Reshaping a nanobody against the transferase Sfp

The surface this nanobody covers on Sfp, a 4'-phosphopantetheinyl transferase from Solibacillus, spans a nonpolar helical patch, several strands and glycine-rich loops, and a scattering of charged side chains. Every structure and binding outcome here is computed, and none is measured.

The target: MTTIAYCKINEMPTDWQRYLPFLENDVVERVGRMRKTEDQLRTVCAHLLTKMMLVTTYEKELSEVRFTKDSNGKYQLGQDLHFNLSHSGNYVACAISDFPVGIDVEQQVTRDFSLFQTLWSEEENHLYKLLEQEAFYALWTAKESYGKYKGFGLHDSLMEATIRQDGTIHHPASRVTARTIPFFLAPGYSAAVCLEDSLETVTHAQWAQIETFFTKKIATYAKK

The starting binder: QVQLQESGGGLVQPGGSLRLSCSASGSLLILYNVGWYRQALGKQRELVANIRVFGDIDYIDSVKGRFTISRDNAKNMVYLQMNSLKPEDTAVYFCNAEDSFGGGGYPGKQYWGQGTQVTVSS

This is the structural model for those sequences.
Amino acid sequence: MTTIAYCKINEMPTDWQRYLPFLENDVVERVGRMRKTEDQLRTVCAHLLTKMMLVTTYEKELSEVRFTKDSNGKYQLGQDLHFNLSHSGNYVACAISDFPVGIDVEQQVTRDFSLFQTLWSEEENHLYKLLEQEAFYALWTAKESYGKYKGFGLHDSLMEATIRQDGTIHHPASRVTARTIPFFLAPGYSAAVCLEDSLETVTHAQWAQIETFFTKKIATYAKK
Amino acid sequence: QVQLQESGGGLVQPGGSLRLSCSASGSLLILYNVGWYRQALGKQRELVANIRVFGDIDYIDSVKGRFTISRDNAKNMVYLQMNSLKPEDTAVYFCNAEDSFGGGGYPGKQYWGQGTQVTVSS
Repeated sequence: MTTIAYCKINEMPTDWQRYLPFLENDVVERVGRMRKTEDQLRTVCAHLLTKMMLVTTYEKELSEVRFTKDSNGKYQLGQDLHFNLSHSGNYVACAISDFPVGIDVEQQVTRDFSLFQTLWSEEENHLYKLLEQEAFYALWTAKESYGKYKGFGLHDSLMEATIRQDGTIHHPASRVTARTIPFFLAPGYSAAVCLEDSLETVTHAQWAQIETFFTKKIATYAKK
Repeated sequence: QVQLQESGGGLVQPGGSLRLSCSASGSLLILYNVGWYRQALGKQRELVANIRVFGDIDYIDSVKGRFTISRDNAKNMVYLQMNSLKPEDTAVYFCNAEDSFGGGGYPGKQYWGQGTQVTVSS
């Protein structure tokens, strides 16, 4: 089963760096290289949300939630627990699953969508009104979630598969049993998850919940 | 696999202009966050300008107003127009393409060109 949580970043404090000890070193280094504070906030919040959800959903200790990377650089937690995270605009989201999972969220922005027409399959161009913003981002987030589910880049997912409006995935070289599911995040956003099983819940987590959870951990968590 | 090639570097006097080009094979650059980085002798590589998949553009403060990043999707190219060049702009300039997974649970794969030298001196 798959569970989704999302959070708005606008209530994060100015001293957000106090939460960096809860994150993996490569994440902290990546955040340190970011030039815009909003990119830093999105990244930190997404990782904190994911850790909180893993701890609370699976009754783990925070020390047990130490991510590793697969051969493609996708974060994982052992072989039995899967997660993926995404962020855009003012929101971060995570998906947690007993099976491989991918999630993507995108703040919609008006663009010249004709620039992307050659990326889509002929079937996708017929099924979606891809010059229209809602349809474009619906397909884009579905494709991204599939690519993240597979653990490789967006280019591979676009070149290899057709995603139908019912969320079924056609790949010419293999049988794909995973499907994409759109979900509501907020007005002006598109969001999708790619999963093998069922979507159980989508929860709007408040920053205050994340803050309370980690504040209680600061005095007891080994800060290294 | 994406392969990137930079061109357009050279020697120029202060106040001059150069246009750097980044071409790609193996994939379309519109699918990537594309950035120009530079590395001066003895310094760490730093971002100069970035254009994201959906067209959002960012510059570091020291080049804002002087440099312009753009893309030509028909030619599968990204450009850096550098005007009002200063000696402190002297560096090797690198094209970088990062797939859009950068915020989605792991760093996106990054691809780098070999670099092109820009030298600004009188």

Numbering runs sequentially along each chain, not by an antibody scheme. Each trial makes replacements in the incumbent, the best binder so far.

1. D99N and F101W alter CDR3, where D99 grazes target G153 and F101 rests against E144, G147, K148 and F152 to L154. Which is predicted to bind more tightly, the variant or the incumbent? Neither; they look equivalent. N99 stays peripheral, while W101 trades target E144, G147 and L154 for G151 and a backbone hydrogen bond to K148. Gains and losses may cancel.

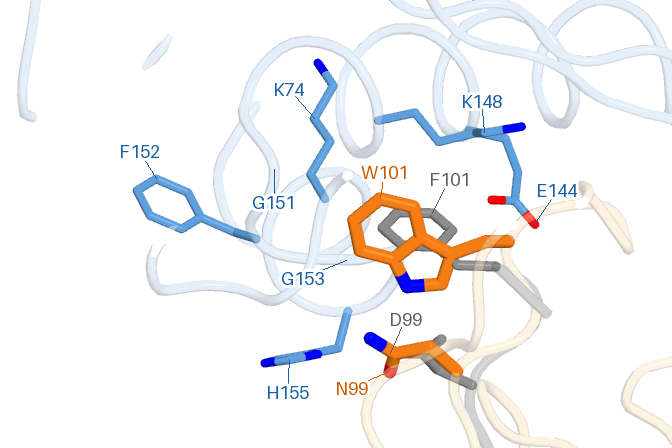
F101W and D99N near target K148, F152 and G153, with old side chains gray, new ones orange and target residues blue. In every panel, a dashed line is a polar contact in that particular model; a bond that most other predictions lack is treated as absent in the text.

2. F54Y changes a CDR2 ring nestled among target R111, F116, F136, Y137 and W140, and G105K changes a CDR3 glycine whose backbone pairs with target Y75. Is the pair neutral for predicted binding? No, it is severely detrimental. No reliable pose emerges, so contacts cannot explain why. A hydroxyl in an aromatic pocket or a long, charged side chain replacing glycine could be responsible.

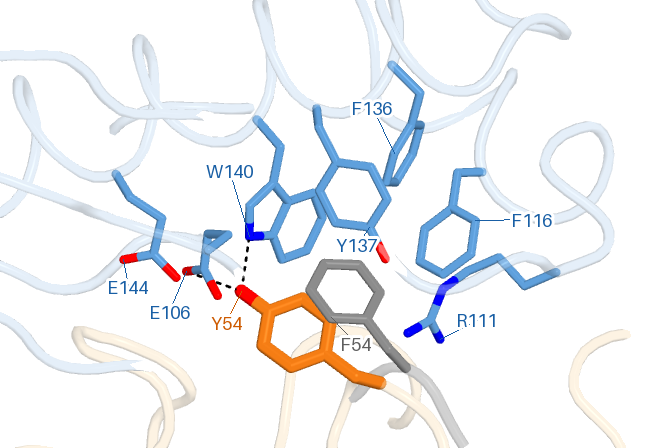
F54Y with target R111, F116, F136, Y137 and W140.

3. L31A shortens a CDR1 leucine touching target L119, and D99F enlarges the residue skimming target G153. Do they give the target a stronger predicted partner? No, a weaker one. F99 reaches target L158, but A31 hardly meets L119, the pose shifts, and binder S100 and F101 lose target E144. Lost nonpolar contact and added bulk are both plausible causes.

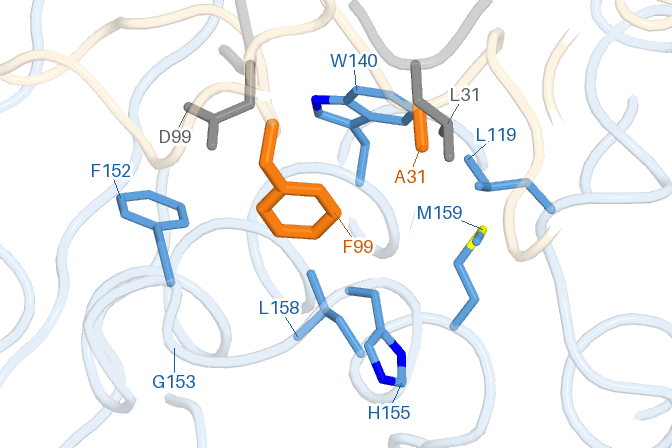
L31A and D99F with target L119, G153 and L158.

4. F54I removes the ring from the target's aromatic pocket, while D99L replaces the aspartate near target G153. Is the binder predicted to bind better? No, worse. I54 keeps most pocket contacts but misses target F116, and L99 only brushes F152. The pose moves, costing CDR1 contacts and the salt bridge from binder R52 to target D39. Isoleucine may fill the pocket less well.

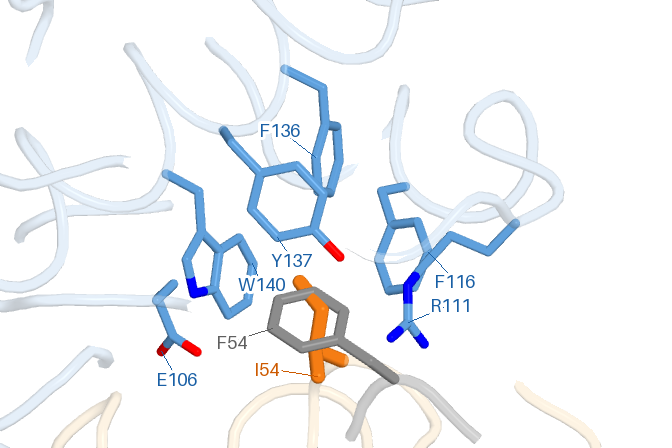
F54I with target F116, F136, Y137 and W140.

5. I30L changes a CDR1 residue against target L115 and F116, and F101I replaces the ring beside target E144 and K148. Does predicted binding go down? No, it holds steady. L30 now meets target F116 and L119, while I101 retains G147, K148 and G153. Both sites seem to accept another nonpolar shape.

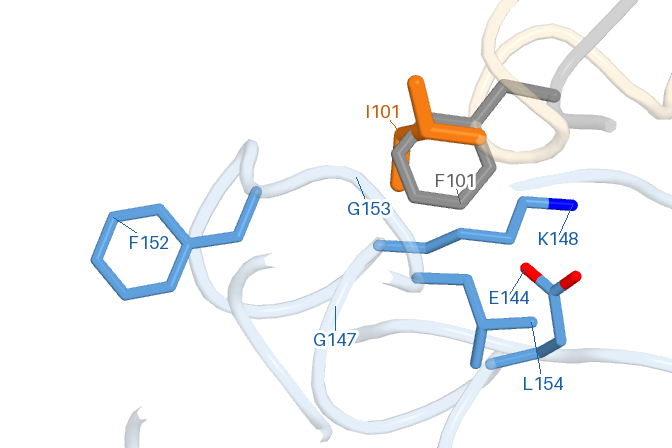
F101I with target E144, G147, K148 and G153.

6. I30V trims that same contact with target L115 and F116, and S100P replaces a CDR3 serine hydrogen-bonded to target E144. Do they make the modelled binder less effective? Yes, less effective. V30 touches target F116 and L119, much as leucine does. P100 meets L154 but lacks the bond to E144, and binder F101 loses target G147 and G153. Proline may constrain the loop unfavorably, though valine could contribute.

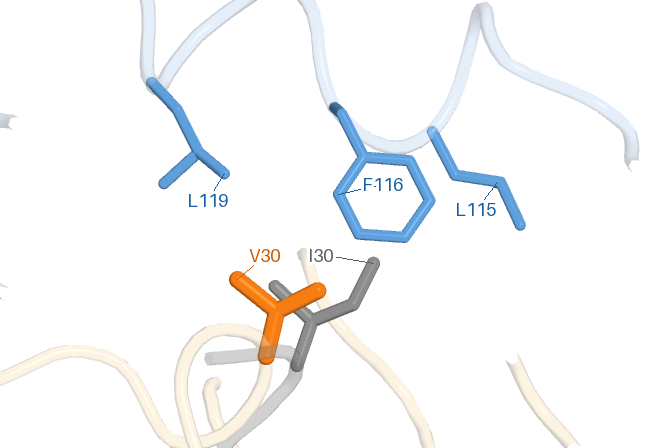
I30V with target L115, F116 and L119.

7. Y106V and P107D replace CDR3 residues lying against target G73 to Y75 and target R30, respectively. Does the variant or the incumbent bind more tightly in the prediction? They come out about level. V106 makes no lasting contact, but D107 forms a salt bridge with target R30 and a hydrogen bond with Y75. These polar gains may offset the missing ring.

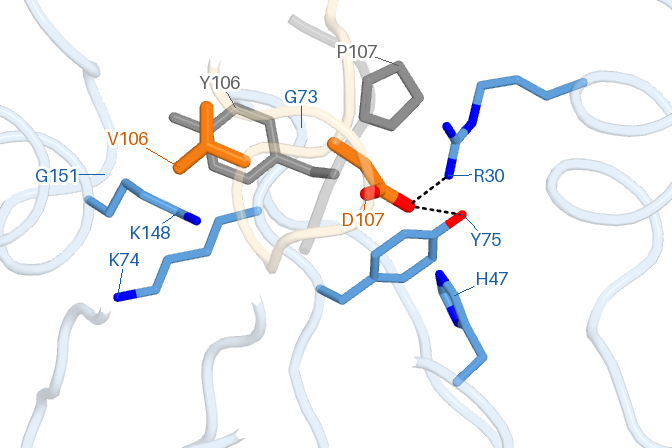
Y106V and P107D with target R30, G73, K74 and Y75.

8. R52K replaces the CDR2 arginine paired with target D39, and G105L the glycine bonded to target Y75. Is this a neutral change for computed binding? Yes, neutral. K52 finds no stable partner, while L105 touches target L85 and bonds through its backbone to R30. Neither the original salt bridge nor the glycine appears indispensable.

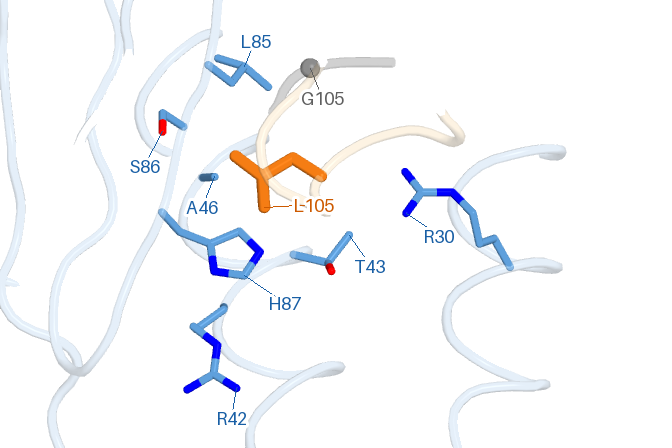
G105L near target R30 and L85, with the old binder laid onto the new pose.

9. G104Q replaces a CDR3 glycine whose backbone bonds to target N84, and P107D the proline against target R30. Does the target get a stronger predicted partner? Yes, a stronger one. Q104 lies along target L85 to H87, hydrogen-bonding to S86 and the H87 backbone, and through its own backbone to K148. D107 forms a salt bridge with target K69 and pairs backbones with G73. These polar links probably anchor the loop together, and both replacements enter the incumbent.

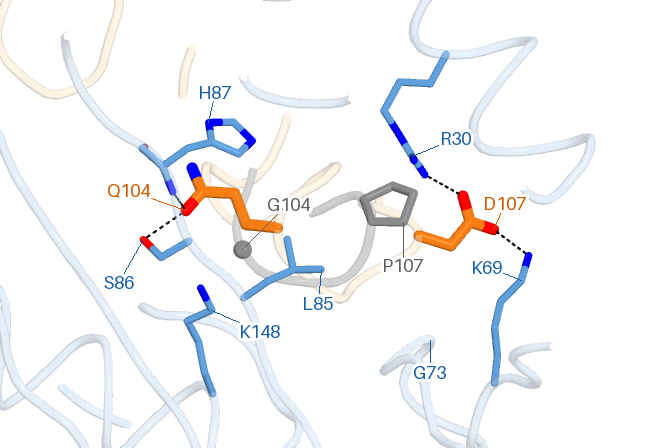
G104Q and P107D with target K69, G73, S86, H87 and K148.

10. Q104G removes the glutamine along target L85 to H87, and Y106T replaces a tyrosine now touching target G73, K74, K148 and G151. Is binding predicted to improve? No, it worsens. The pose shifts, both smaller residues merely skim the target, and binder G105 loses its backbone bond to target Y75. The loop seems to need at least one of these larger side chains.

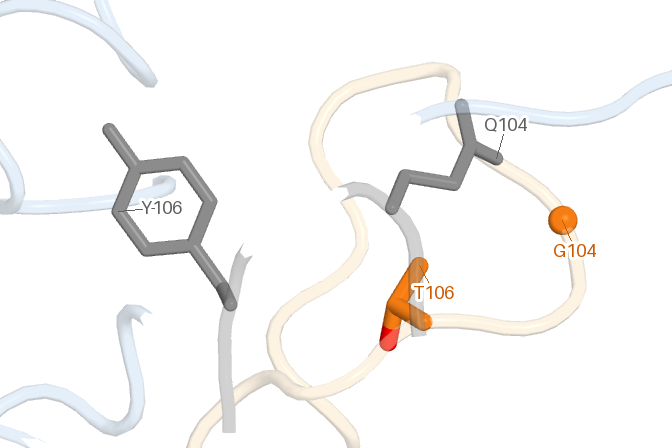
Y106T and Q104G, with the old binder laid onto the new pose and no target residue close enough to draw.

11. F101G strips the ring from beside target E144 and K148, and Q104G the side chain bonded to target S86 and H87. Does predicted binding go down? Yes, it drops. Both glycines make only glancing contact, and binder Y106 loses target K148. Lost contact and a floppier loop are likely reasons.

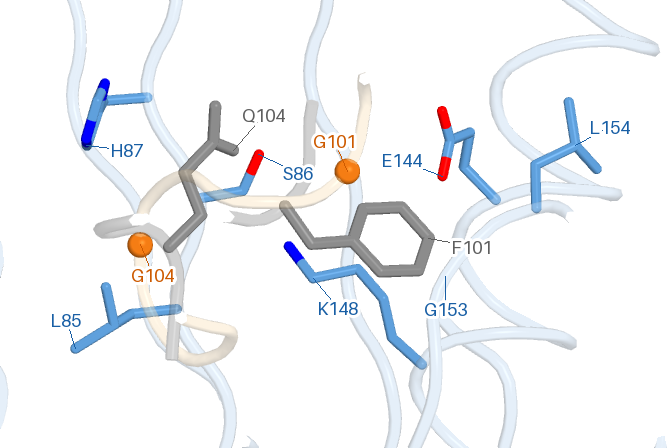
Q104G and F101G with target S86, H87, E144 and K148.

12. V53L lengthens a CDR2 valine touching target W140, while F54Y adds a hydroxyl to the ring in the aromatic pocket. Do they leave the modelled binder less effective? Yes, they do. L53 still meets W140. Y54 hydrogen-bonds to target E106 and W140 but loses F116, F136 and Y137, and binder D56 loses its salt bridge to target R111. The new bonds apparently fail to repay those losses, though V53L may share the blame.

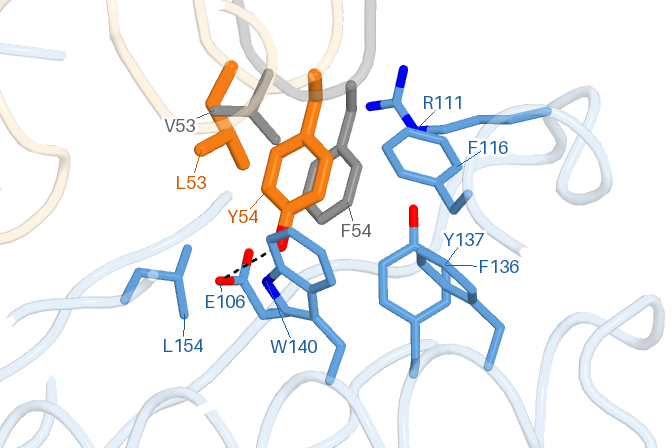
F54Y and V53L with target E106, R111, F116, F136, Y137 and W140.

13. Q104G and D107G remove the side chains engaging target S86 and H87 and target K69, respectively. Which is predicted to hold the target more tightly, variant or incumbent? The incumbent. The glycines keep only faint contacts, binder G105 loses target Y75, and binder F101 loses target E144 and L154. The loop probably loosens without its polar anchors.

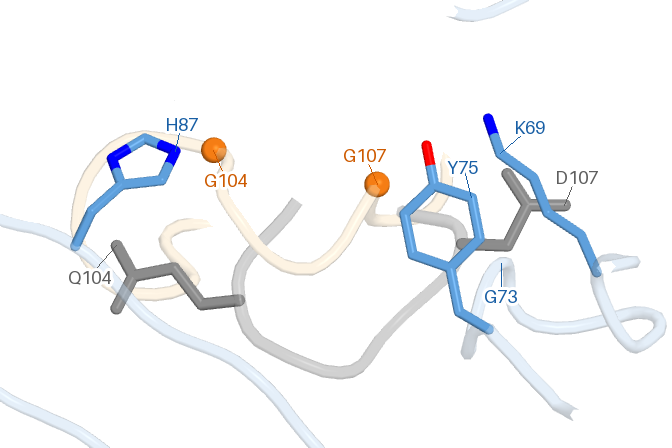
Q104G and D107G with target K69, G73, Y75 and H87, the old binder laid onto the new pose.

14. D99E lengthens an aspartate that now has no persistent contact, and F101G removes the ring beside target E144 and K148. Is the change neutral for predicted binding? Yes, about neutral. E99 just reaches target G153, and G101 just reaches E144. Unless E99 compensates, the ring is dispensable here, which points toward Q104G as the larger cost in trial 11.

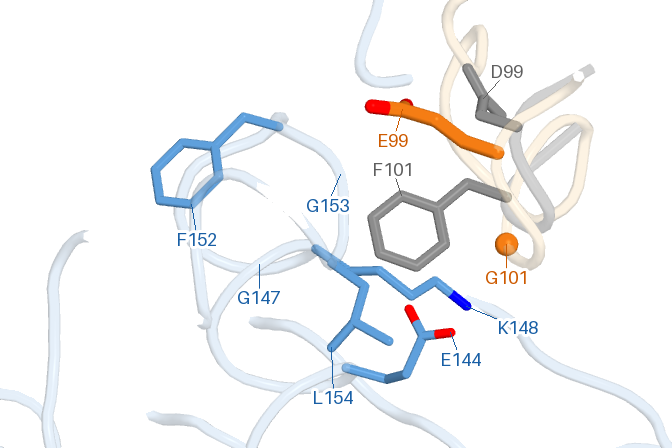
F101G and D99E with target E144, K148 and G153.

15. D99E again lengthens the unengaged aspartate, while Y106F removes the hydroxyl from a tyrosine hydrogen-bonded to the backbone of target K148 and G151. Do they yield a stronger predicted partner? Yes, a stronger one. F106 loses those bonds but keeps the ring's contacts with target G73, K74, K148 and G151, and E99 remains unengaged. The contacts do not readily explain the gain, though a plain ring may be cheaper to bury. Both replacements join the incumbent.

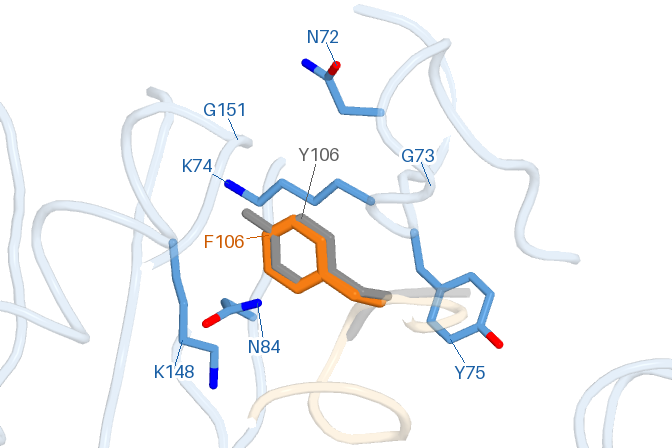
Y106F with target G73, K74, K148 and G151.

16. D58I replaces a CDR2 aspartate that touches target K36 and forms a salt bridge with R35, and D107N neutralizes the partner of target K69. Does the binder do better in the prediction? No, worse. I58 has no lasting contact, and N107 keeps its backbone bonds but not the salt bridge. Losing negative charge opposite these basic residues is the likely cost.

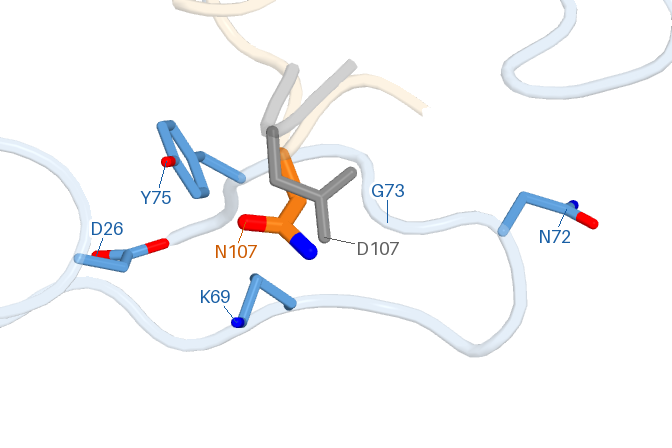
D107N with target K69, G73 and Y75.

The best design overall comes from trial 15 and carries D99E, G104Q, Y106F and P107D. It is predicted to bind far better than the start, with a confidently modelled interface.

Its sequence: QVQLQESGGGLVQPGGSLRLSCSASGSLLILYNVGWYRQALGKQRELVANIRVFGDIDYIDSVKGRFTISRDNAKNMVYLQMNSLKPEDTAVYFCNAEESFGGQGFDGKQYWGQGTQVTVSS

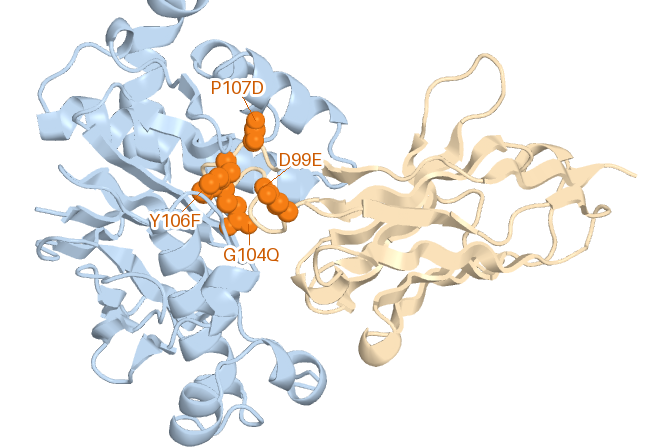
The final complex, with the target pale blue, the binder pale orange and side chains that differ from the start as orange spheres.

So what does this target want? The predictions favor phenylalanine at binder position 54, in the pocket of target F116, F136, Y137 and W140, with sizeable nonpolar residues at binder 30 and 31 near target L119. In CDR3, they favor glutamine at 104 bonding to target S86 and H87, and phenylalanine at 106 against target G73, K74, K148 and G151. Aspartates at binder 56, 58 and 107 suit target R111, R35 and K69. Binder position 101 is more forgiving, and 99 contributes little direct contact.

Because every trial pairs replacements, individual credit remains an inference. Still, the predictions argue against tyrosine or isoleucine at binder 54, a return to glycine at 104, and removing the charges at 58 and 107 together. They also suggest caution with alanine at 31, proline at 100 and lysine at 105.